# Editing an antibody against methionine–tRNA ligase

A methionine lies in the middle of this site on a Planctomycetota methionine–tRNA ligase, with two arginines and a glutamate close by along the chain. The binder is an antibody Fv.

Target, possibly one domain of the enzyme: MSETTEVIQFEDFLKVKMRVGKVLEAHDHPNADKLIVLKVDLGNEQRQICAGLRGHYQADALVGRNIVVVTNLAPRMMRGQESNGMLLAASTADHTRVILLSPESDIPPGSPVS

Starting Fv: VH: DVQLQESGPSLVKPSQTLSLTCSVTGDSVENIQLSWIRKFPGNRLEYMGYVDQWGTIRYNPSLKSRISITRDTSKNQYYLDLNSVTTEDTATYYCANLLYDYWGQGTLVTVSA VL: DIVLTQSPATLSVTPGNSVSLSCRASQSVEEEFHWYQQKSHESPRLLIKFADELESGIPSRFSGSGSGTDFTLSINSVETEDFGMYFCQQAYTVSFTFGGGTKLEIK

Backbone model:
């Protein structure tokens, strides 16, 4: 989010695949102060995602919530925990507030986002 | 205390499948992220793949066509199969939980006609 | 794959002197980077995790520094027990890689 504004085409946007996920489990990351580890239901699969929500959300308060997940990022390790996907959140410029993006009403896990 | 121990044959013929077992005591395989690593003559280490606590498996791309990693939760064991071996697969093989620095003692496997 | 290049391949040192070992990654691994020691006939042992965090039970003469692509392991006042192989490892991607190693030997 630090780059100048480049205009992209609609087909560029379509490369990013997003789905609704439902948080099944959440725990503070054992080795990272700022991360929460989530097990997320995407309908036909479940995944682990690490997210920078610690200090903004209590882990147990995330269970049962719907979130928006980018599903086609390459998986990586984050201080020893695999992260396979990325949730979307809004933040203030100084990062003192981080707020999850979520469907306004309940919708099945795995529902596509566009 | 978690303990890891490799077992399997010390000699395998070329073109055969190398099969190793990693036995775990002190914790369940369902709580462990287990990696397979080998050390070649000349002291080079190579990561081979891992299986996480959920059973998700990742392989080193260079081995992906020949490697299989599995686990059996009832026996609390992990398995490594490496197909179509050549003499270049001669190495000491380790199972390890890298996150917590638990390593087996290693087992030397020689591939020789 | 991320290639880790360790230098030097061999480092000869008189006990009591200090040394630095280098490891360069082919792309940024941030701080997802570890140092291991392996003595003859032993399994590897973790020394430094996450670039600069000393593992419990490791002597304080060991330290790590660096971020991104360039990493250094320092040993102040090398002791005879420190001789052996040293490996760097990236754990940024799900396909972990190790450096080629540095052999630390008596001069």
């Amino acid at each position: 989010m630090s780059e100048t504004t480049e205009v992209i085409q609609f087909e560029d946007f379509l490369k990013v695949k997003m789905r609704v996920g439902k948080v099944l489990e959440a725990h503070d990351h054992p080795n990272a102060d700022k991360l929460i580890v989530l097990k997320v239901d995407l309908g036909n699969e479940q995944r682990q995602i690490c997210a920078g929500l610690r200090g903004h959300y209590q882990a147990d308060a995330l269970v049962g919530r719907n979130i928006v997940v980018v599903t086609n990022l390459a998986p990586r390790m984050m201080r020893g925990q695999e992260s396979n996907g990325m949730l979307l959140a809004a933040s203030t410029a100084d990062h003192t507030r981080v707020i999850l993006l979520s469907p306004e009403s309940d919708i099945p896990p795995g529902s596509p986002v566009s | 205390d978690v303990q890891l121990q490799e077992s399997g044959p010390s000699l395998v013929k070329p073109s055969q499948t190398l099969s190793l077992t990693c036995s775990v005591t002190g914790d369940s395989v369902e709580n462990i992220q287990l990696s397979w690593i080998r050390k070649f003559p000349g002291n080079r280490l190579e990561y081979m793949g891992y299986v996480d606590q959920w059973g998700t498996i990742r392989y080193n791309p260079s081995l992906k066509s020949r490697i299989s990693i599995t686990r059996d939760t009832s026996k609390n064991q992990y398995y490594l199969d490496l197909n179509s071996v050549t003499t270049e697969d001669t190495a000491t093989y380790y199972c390890a939980n890298l996150l917590y620095d638990y390593w087996g003692q290693g087992t030397l496997v020689t591939v020789s006609a | 794959d991320i290639v880790l290049t360790q230098s030097p391949a061999t480092l000869s040192v008189t006990p009591g002197n200090s040394v630095s070992l280098s490891c360069r990654a082919s792309q940024s691994v941030e701080e997802e980077f570890h140092w291991y020691q392996q003595k003859s006939h032993e399994s590897p042992r973790l020394l430094i995790k996450f670039a600069d965090e000393l593992e419990s039970g490791i002597p304080s003469r060991f330290s790590g520094s660096g971020s991104g692509t360039d990493f250094t392991l320092s040993i102040n006042s090398v002791e005879t027990e420190d001789f052996g192989m040293y490996f760097c490892q990236q754990a940024y991607t799900v396909s972990f890689t190790f450096g080629g190693g540095t052999k630390l030997e008596i001069k």

All structures here, and all gains or losses in binding, are computed rather than measured. Numbering runs sequentially along each chain. HC and LC mark the antibody's heavy and light chains, and unmarked residues are the target's. Each step edits the parent, the best design so far.

## Step 1: LC F50K

LC F50, in CDR-L2, rests against R79. We need a binder at least as good as the parent. Does lysine clear that bar?

Prediction: No, it falls far short. No reliable pose emerges, but a positive charge beside R79 is probably repelled.

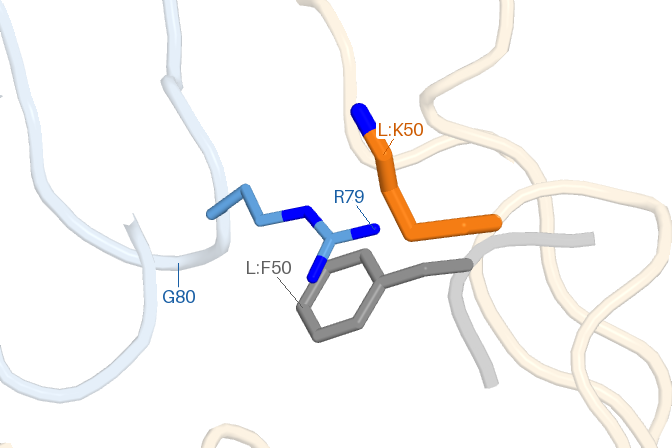
LC F50K, with the old side chain gray, the new one orange, and target R79 and G80 blue. These views use one predicted model apiece and draw its polar contacts as dashes; the description keeps to bonds found in a majority of the models.

## Step 2: HC L99N

HC L99, in CDR-H3, grazes N31, R79, G80 and Q81. How does asparagine look for binding?

Prediction: Promising. Binding improves, and the edit is kept. Asparagine only brushes G80, but HC Q33 gains a hydrogen bond to that residue's backbone, and HC D52 no longer sits near the like-charged E82. The benefit may therefore be indirect.

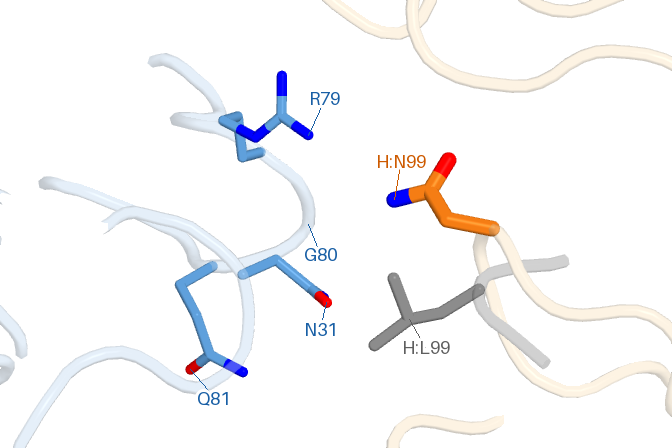
HC L99N with target N31, R79, G80 and Q81.

## Step 3: HC D52T/Q53T/Y100G

In CDR-H2, HC D52 has no lasting contact, while HC Q53 skims H27, Q48 and Q81. HC Y100, in CDR-H3, also lacks a steady partner. Do these edits compromise binding?

Prediction: No, they are an improvement, and all three carry forward. HC T52 grazes Q48, and the other two make no steady contact. Nearby HC W54 gains a hydrogen bond to E25 and packing against H27 and V37. Better seating of that ring may explain the gain, though no single edit can be credited.

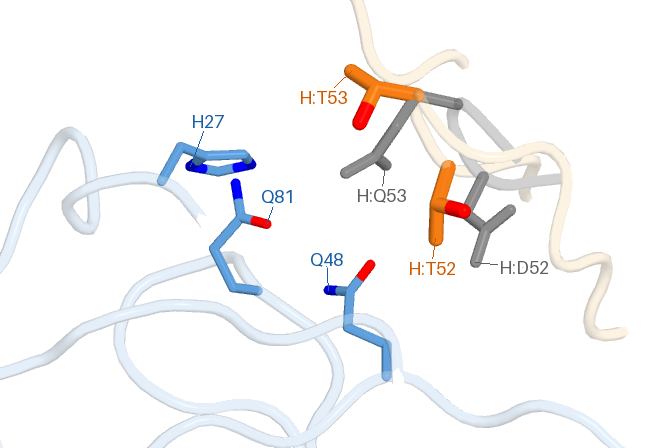
HC D52T/Q53T with target H27, Q48 and Q81.

## Step 4: LC F96M

LC F96, in CDR-L3, lies against M77. Is binding diminished with methionine here?

Prediction: No, it is enhanced, and this variant becomes the parent. The partner is still M77, so the contacts do not explain the gain. A flexible side chain may simply fit better than a rigid ring.

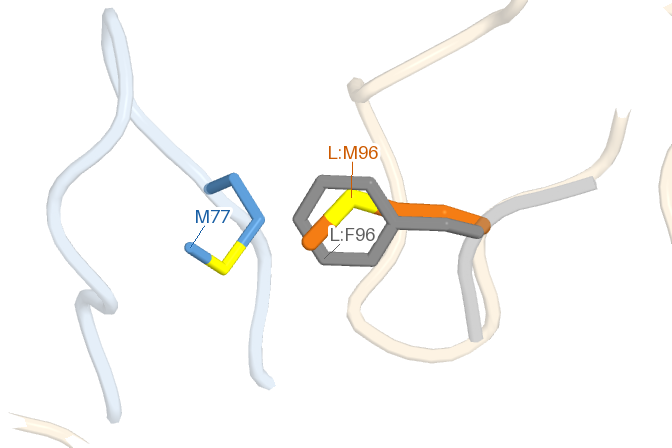
LC F96M with target M77.

## Step 5: LC E32D

LC E32, in CDR-L1, forms a salt bridge with R76, lies against M78 and R79, and hydrogen-bonds to the R79 backbone. What happens to binding with aspartate?

Prediction: It is roughly unchanged, and the parent stays. The shorter acid loses the packing but keeps both polar links, which may be what matters most. LC F50 also picks up contact with N31.

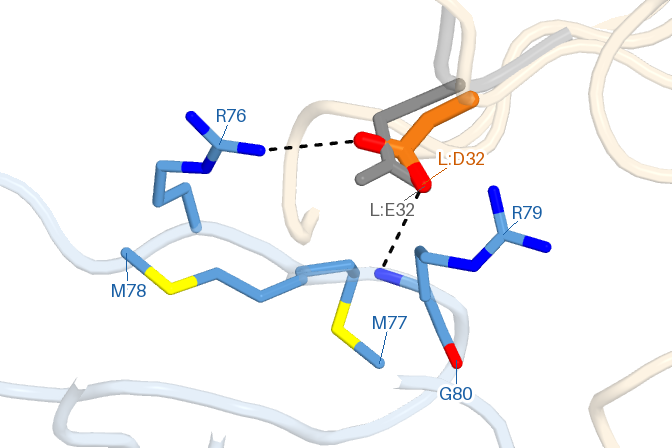
LC E32D with target R76, M77, M78, R79 and G80.

## Step 6: HC Y50R/W54K and LC E53W

In CDR-H2, HC Y50 touches M77 and hydrogen-bonds to E82, while HC W54 covers E25, H27, V37, L38, K39 and Q48. LC E53, in CDR-L2, pairs with R79. Do these edits improve binding, or are they a liability?

Prediction: They are a severe liability. HC R50 keeps M77 but loses the hydrogen bond, HC K54 has no steady contact, and LC W53 cannot form the salt bridge. LC V94 and LC M96 also lose M77. Any of these losses could contribute.

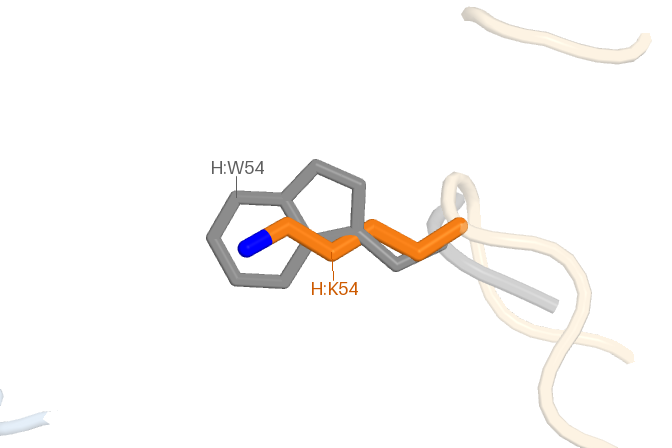
HC W54K, with the parent laid onto the variant's pose.

## Step 7: HC W54V and LC A91G/V94Y

HC W54 spans the patch around E25 and K39. In CDR-L3, LC A91 grazes M77, and LC V94 sits against P75, R76 and M77. Does this variant at least match the parent?

Prediction: No, it falls well short. HC V54 reaches only K39 and LC Y94 only P75, while LC G91 still grazes M77. Lost packing is a plausible cause, but the edits cannot be separated.

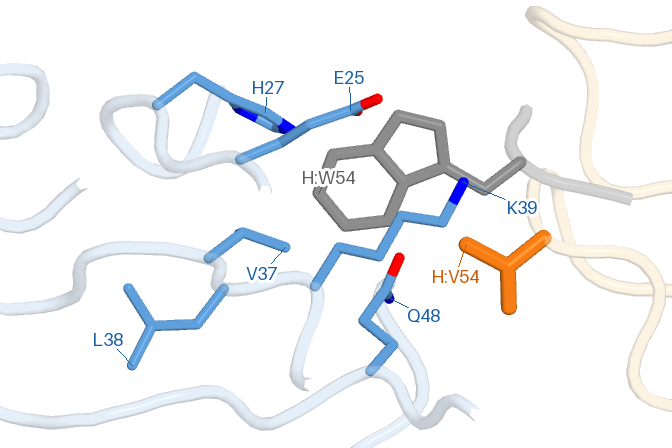
HC W54V with target E25, H27, V37, L38, K39 and Q48.

## Step 8: HC Y50F

HC Y50 meets M77 and hydrogen-bonds to E82. How does removing its hydroxyl look for binding?

Prediction: Poor, as binding deteriorates. The ring still meets M77, so the missing bond to E82 is the likely cost.

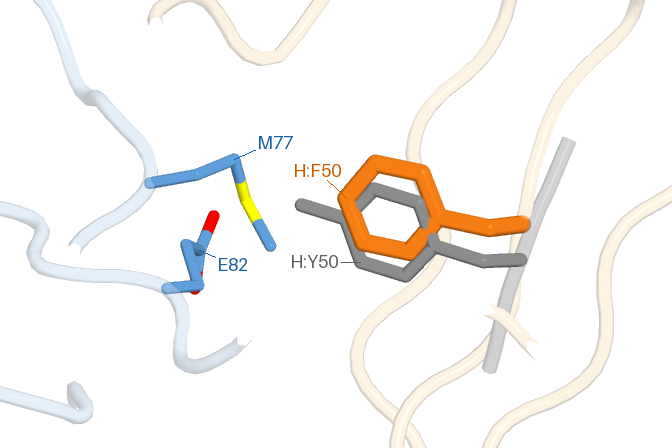
HC Y50F with target M77 and E82.

## Step 9: HC R58I and LC F50L/Y92G

HC R58, in CDR-H2, leans on P75 and forms a salt bridge with E82. LC F50 touches R79. LC Y92, in CDR-L3, lies along R76 and shares a backbone hydrogen bond with M77. Do these edits compromise binding?

Prediction: Yes, severely. The model gives no dependable pose from which to read contacts. Removing a charge pair and two rings together may strip away too much support.

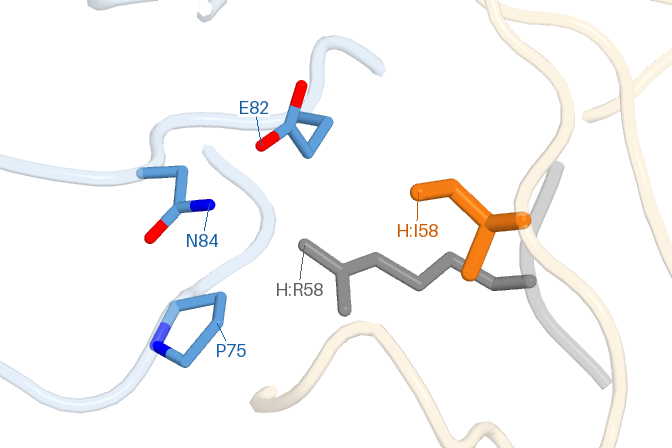
HC R58I with target P75, E82 and N84.

## Step 10: LC E30D

LC E30, in CDR-L1, forms a salt bridge with R76. Is binding diminished with aspartate?

Prediction: No, it is about the same, and the parent stays. The bridge survives, suggesting that charge matters more than length here.

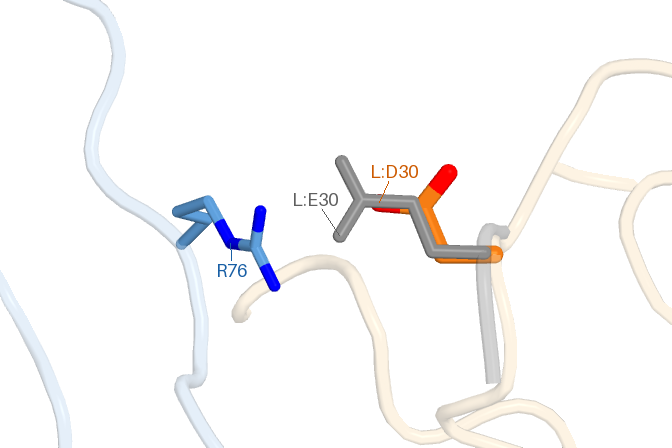
LC E30D with target R76.

## Step 11: LC E30G/A91T/Y92V

LC E30 pairs with R76, LC A91 brushes M77, and LC Y92 engages both R76 and the M77 backbone. What happens to binding if all three change?

Prediction: It gets much weaker. LC G30 loses the bridge, LC T91 still brushes M77, and LC V92 makes only glancing contacts, without the backbone bond. HC W54 also loses part of its patch. A looser hold on R76 may shift the whole Fv, though no edit is tested alone.

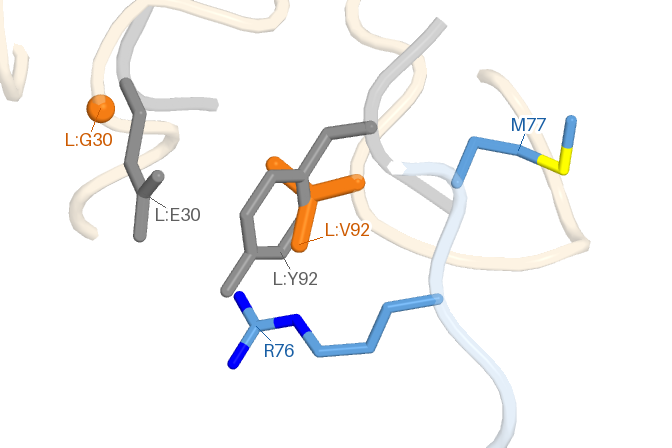
LC E30G/Y92V with target R76 and M77.

## Step 12: HC Y50E

HC Y50 contacts both M77 and E82. Does glutamate improve binding, or is it a liability?

Prediction: It is a major liability, and no trustworthy pose results. Glutamate probably gives up the ring's packing while setting a negative charge against E82.

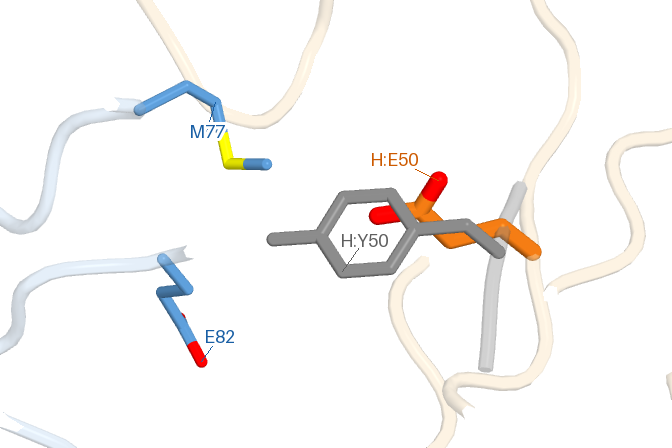
HC Y50E with target M77 and E82.

## Step 13: HC R58I

HC R58 lies against P75 and pairs with E82. Is the variant with only this edit at least as good as the parent?

Prediction: No, it is far worse. Isoleucine scarcely reaches E82, and HC Y50 loses its bond there too. Contacts from HC Q33 to G80 and HC L98 to M77 vanish, while new ones form with Q81 and H27. The salt bridge appears to anchor this region.

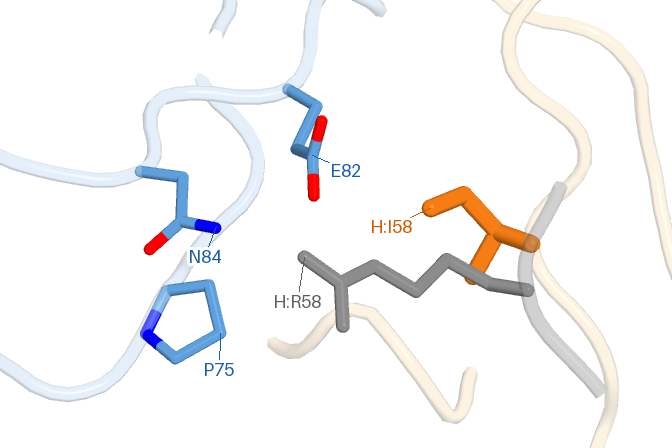
HC R58I with target P75, E82 and N84.

## Step 14: HC T56R

HC T56, in CDR-H2, only just reaches E82. How does arginine look for binding?

Prediction: Poor. Binding deteriorates despite a new salt bridge with E82, so the contacts do not explain the result. A second arginine so near HC R58 may bring crowding or repulsion.

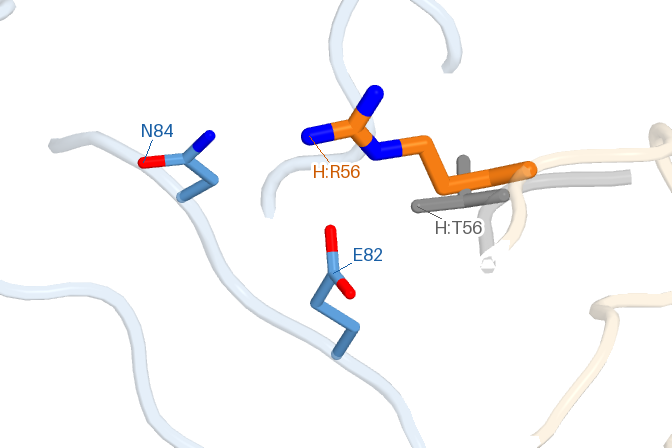
HC T56R with target E82 and N84.

## Step 15: LC F50Q

LC F50 rests against R79. Does glutamine compromise binding?

Prediction: No, it roughly matches the parent, which is retained. Glutamine still lies against R79, although LC E32 loses its packing there. Taken with the lysine result, this suggests that the ring is optional but positive charge is unwelcome.

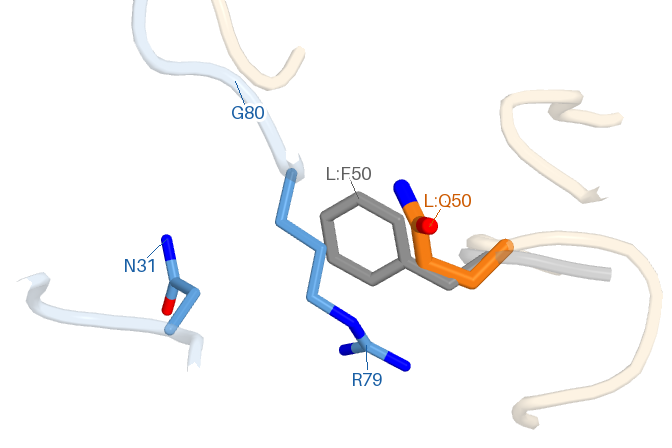
LC F50Q with target N31, R79 and G80.

## Step 16: HC R58H/N99Y and LC F50L

HC R58 engages P75 and E82, HC N99 skims N31, R79 and G80, and LC F50 touches R79. Is binding diminished in this variant?

Prediction: Yes, greatly. HC Y99 gains packing and hydrogen bonds to N31 and the R79 backbone, and LC L50 keeps R79, but HC H58 hardly reaches E82. Given step 13, the lost salt bridge is the leading suspect.

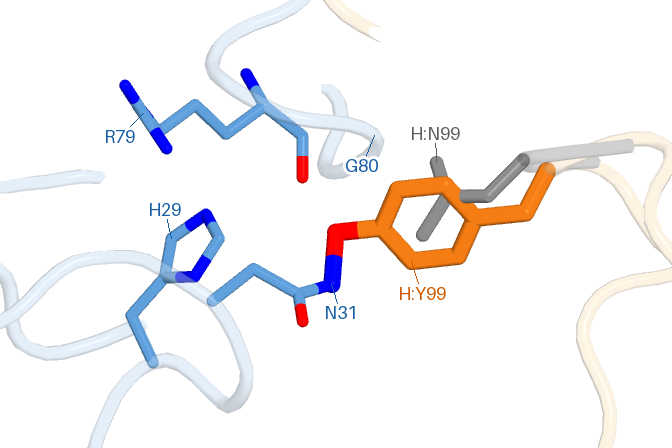
HC N99Y with target H29, N31, R79 and G80.

## Step 17: LC Y92F

LC Y92 lies along R76 and bonds to M77, backbone to backbone. What happens to binding with phenylalanine?

Prediction: Very little, and the parent stays. Both contacts persist, so the hydroxyl seems dispensable, unlike that of HC Y50.

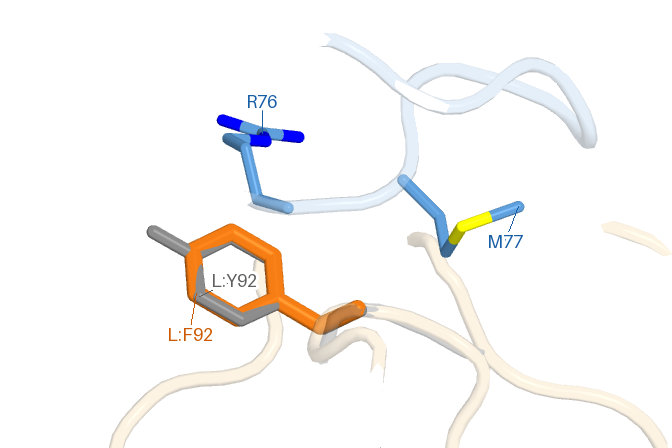
LC Y92F with target R76 and M77.

## HC D52T/Q53T/L99N/Y100G and LC F96M

The best design overall combines steps 2, 3 and 4. It is predicted to bind far better than the start, with a confidently modelled interface.

Final Fv: VH: DVQLQESGPSLVKPSQTLSLTCSVTGDSVENIQLSWIRKFPGNRLEYMGYVTTWGTIRYNPSLKSRISITRDTSKNQYYLDLNSVTTEDTATYYCANLNGDYWGQGTLVTVSA VL: DIVLTQSPATLSVTPGNSVSLSCRASQSVEEEFHWYQQKSHESPRLLIKFADELESGIPSRFSGSGSGTDFTLSINSVETEDFGMYFCQQAYTVSMTFGGGTKLEIK

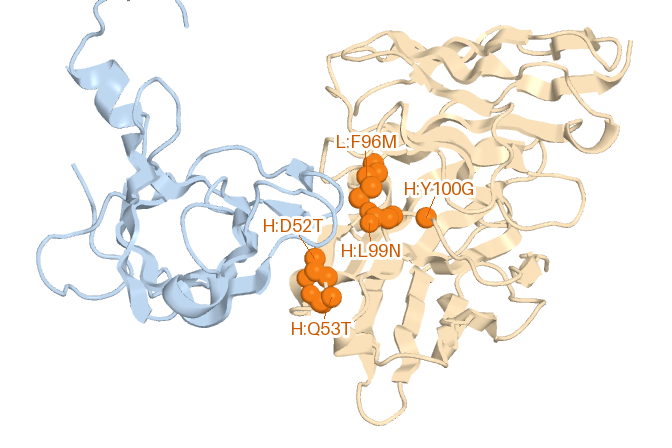
The final complex, with the target pale blue, the binder pale orange, and side chains that differ from the start as orange spheres.

## What this target wants

The predictions favor a binder that surrounds the stretch from P75 to E82 with complementary chemistry. E82 calls for arginine at HC 58 and tyrosine, hydroxyl included, at HC 50. R76 suits acids of either length at LC 30 and LC 32, plus an aromatic ring at LC 92. R79 pairs with glutamate at LC 53 and accepts phenylalanine or glutamine at LC 50.

They also favor nonpolar packing around M77, from HC Y50, HC L98, LC V94 and LC M96, with HC W54 covering the separate patch around E25 and K39. Asparagine is preferred to leucine at HC 99, and HC D52T/Q53T/Y100G helps as a set.

The predictions argue against placing like charges beside R79 or E82, adding arginine at HC 56, or giving up the HC R58 salt bridge. Replacing HC W54 also looks risky, although it is tested only alongside other edits.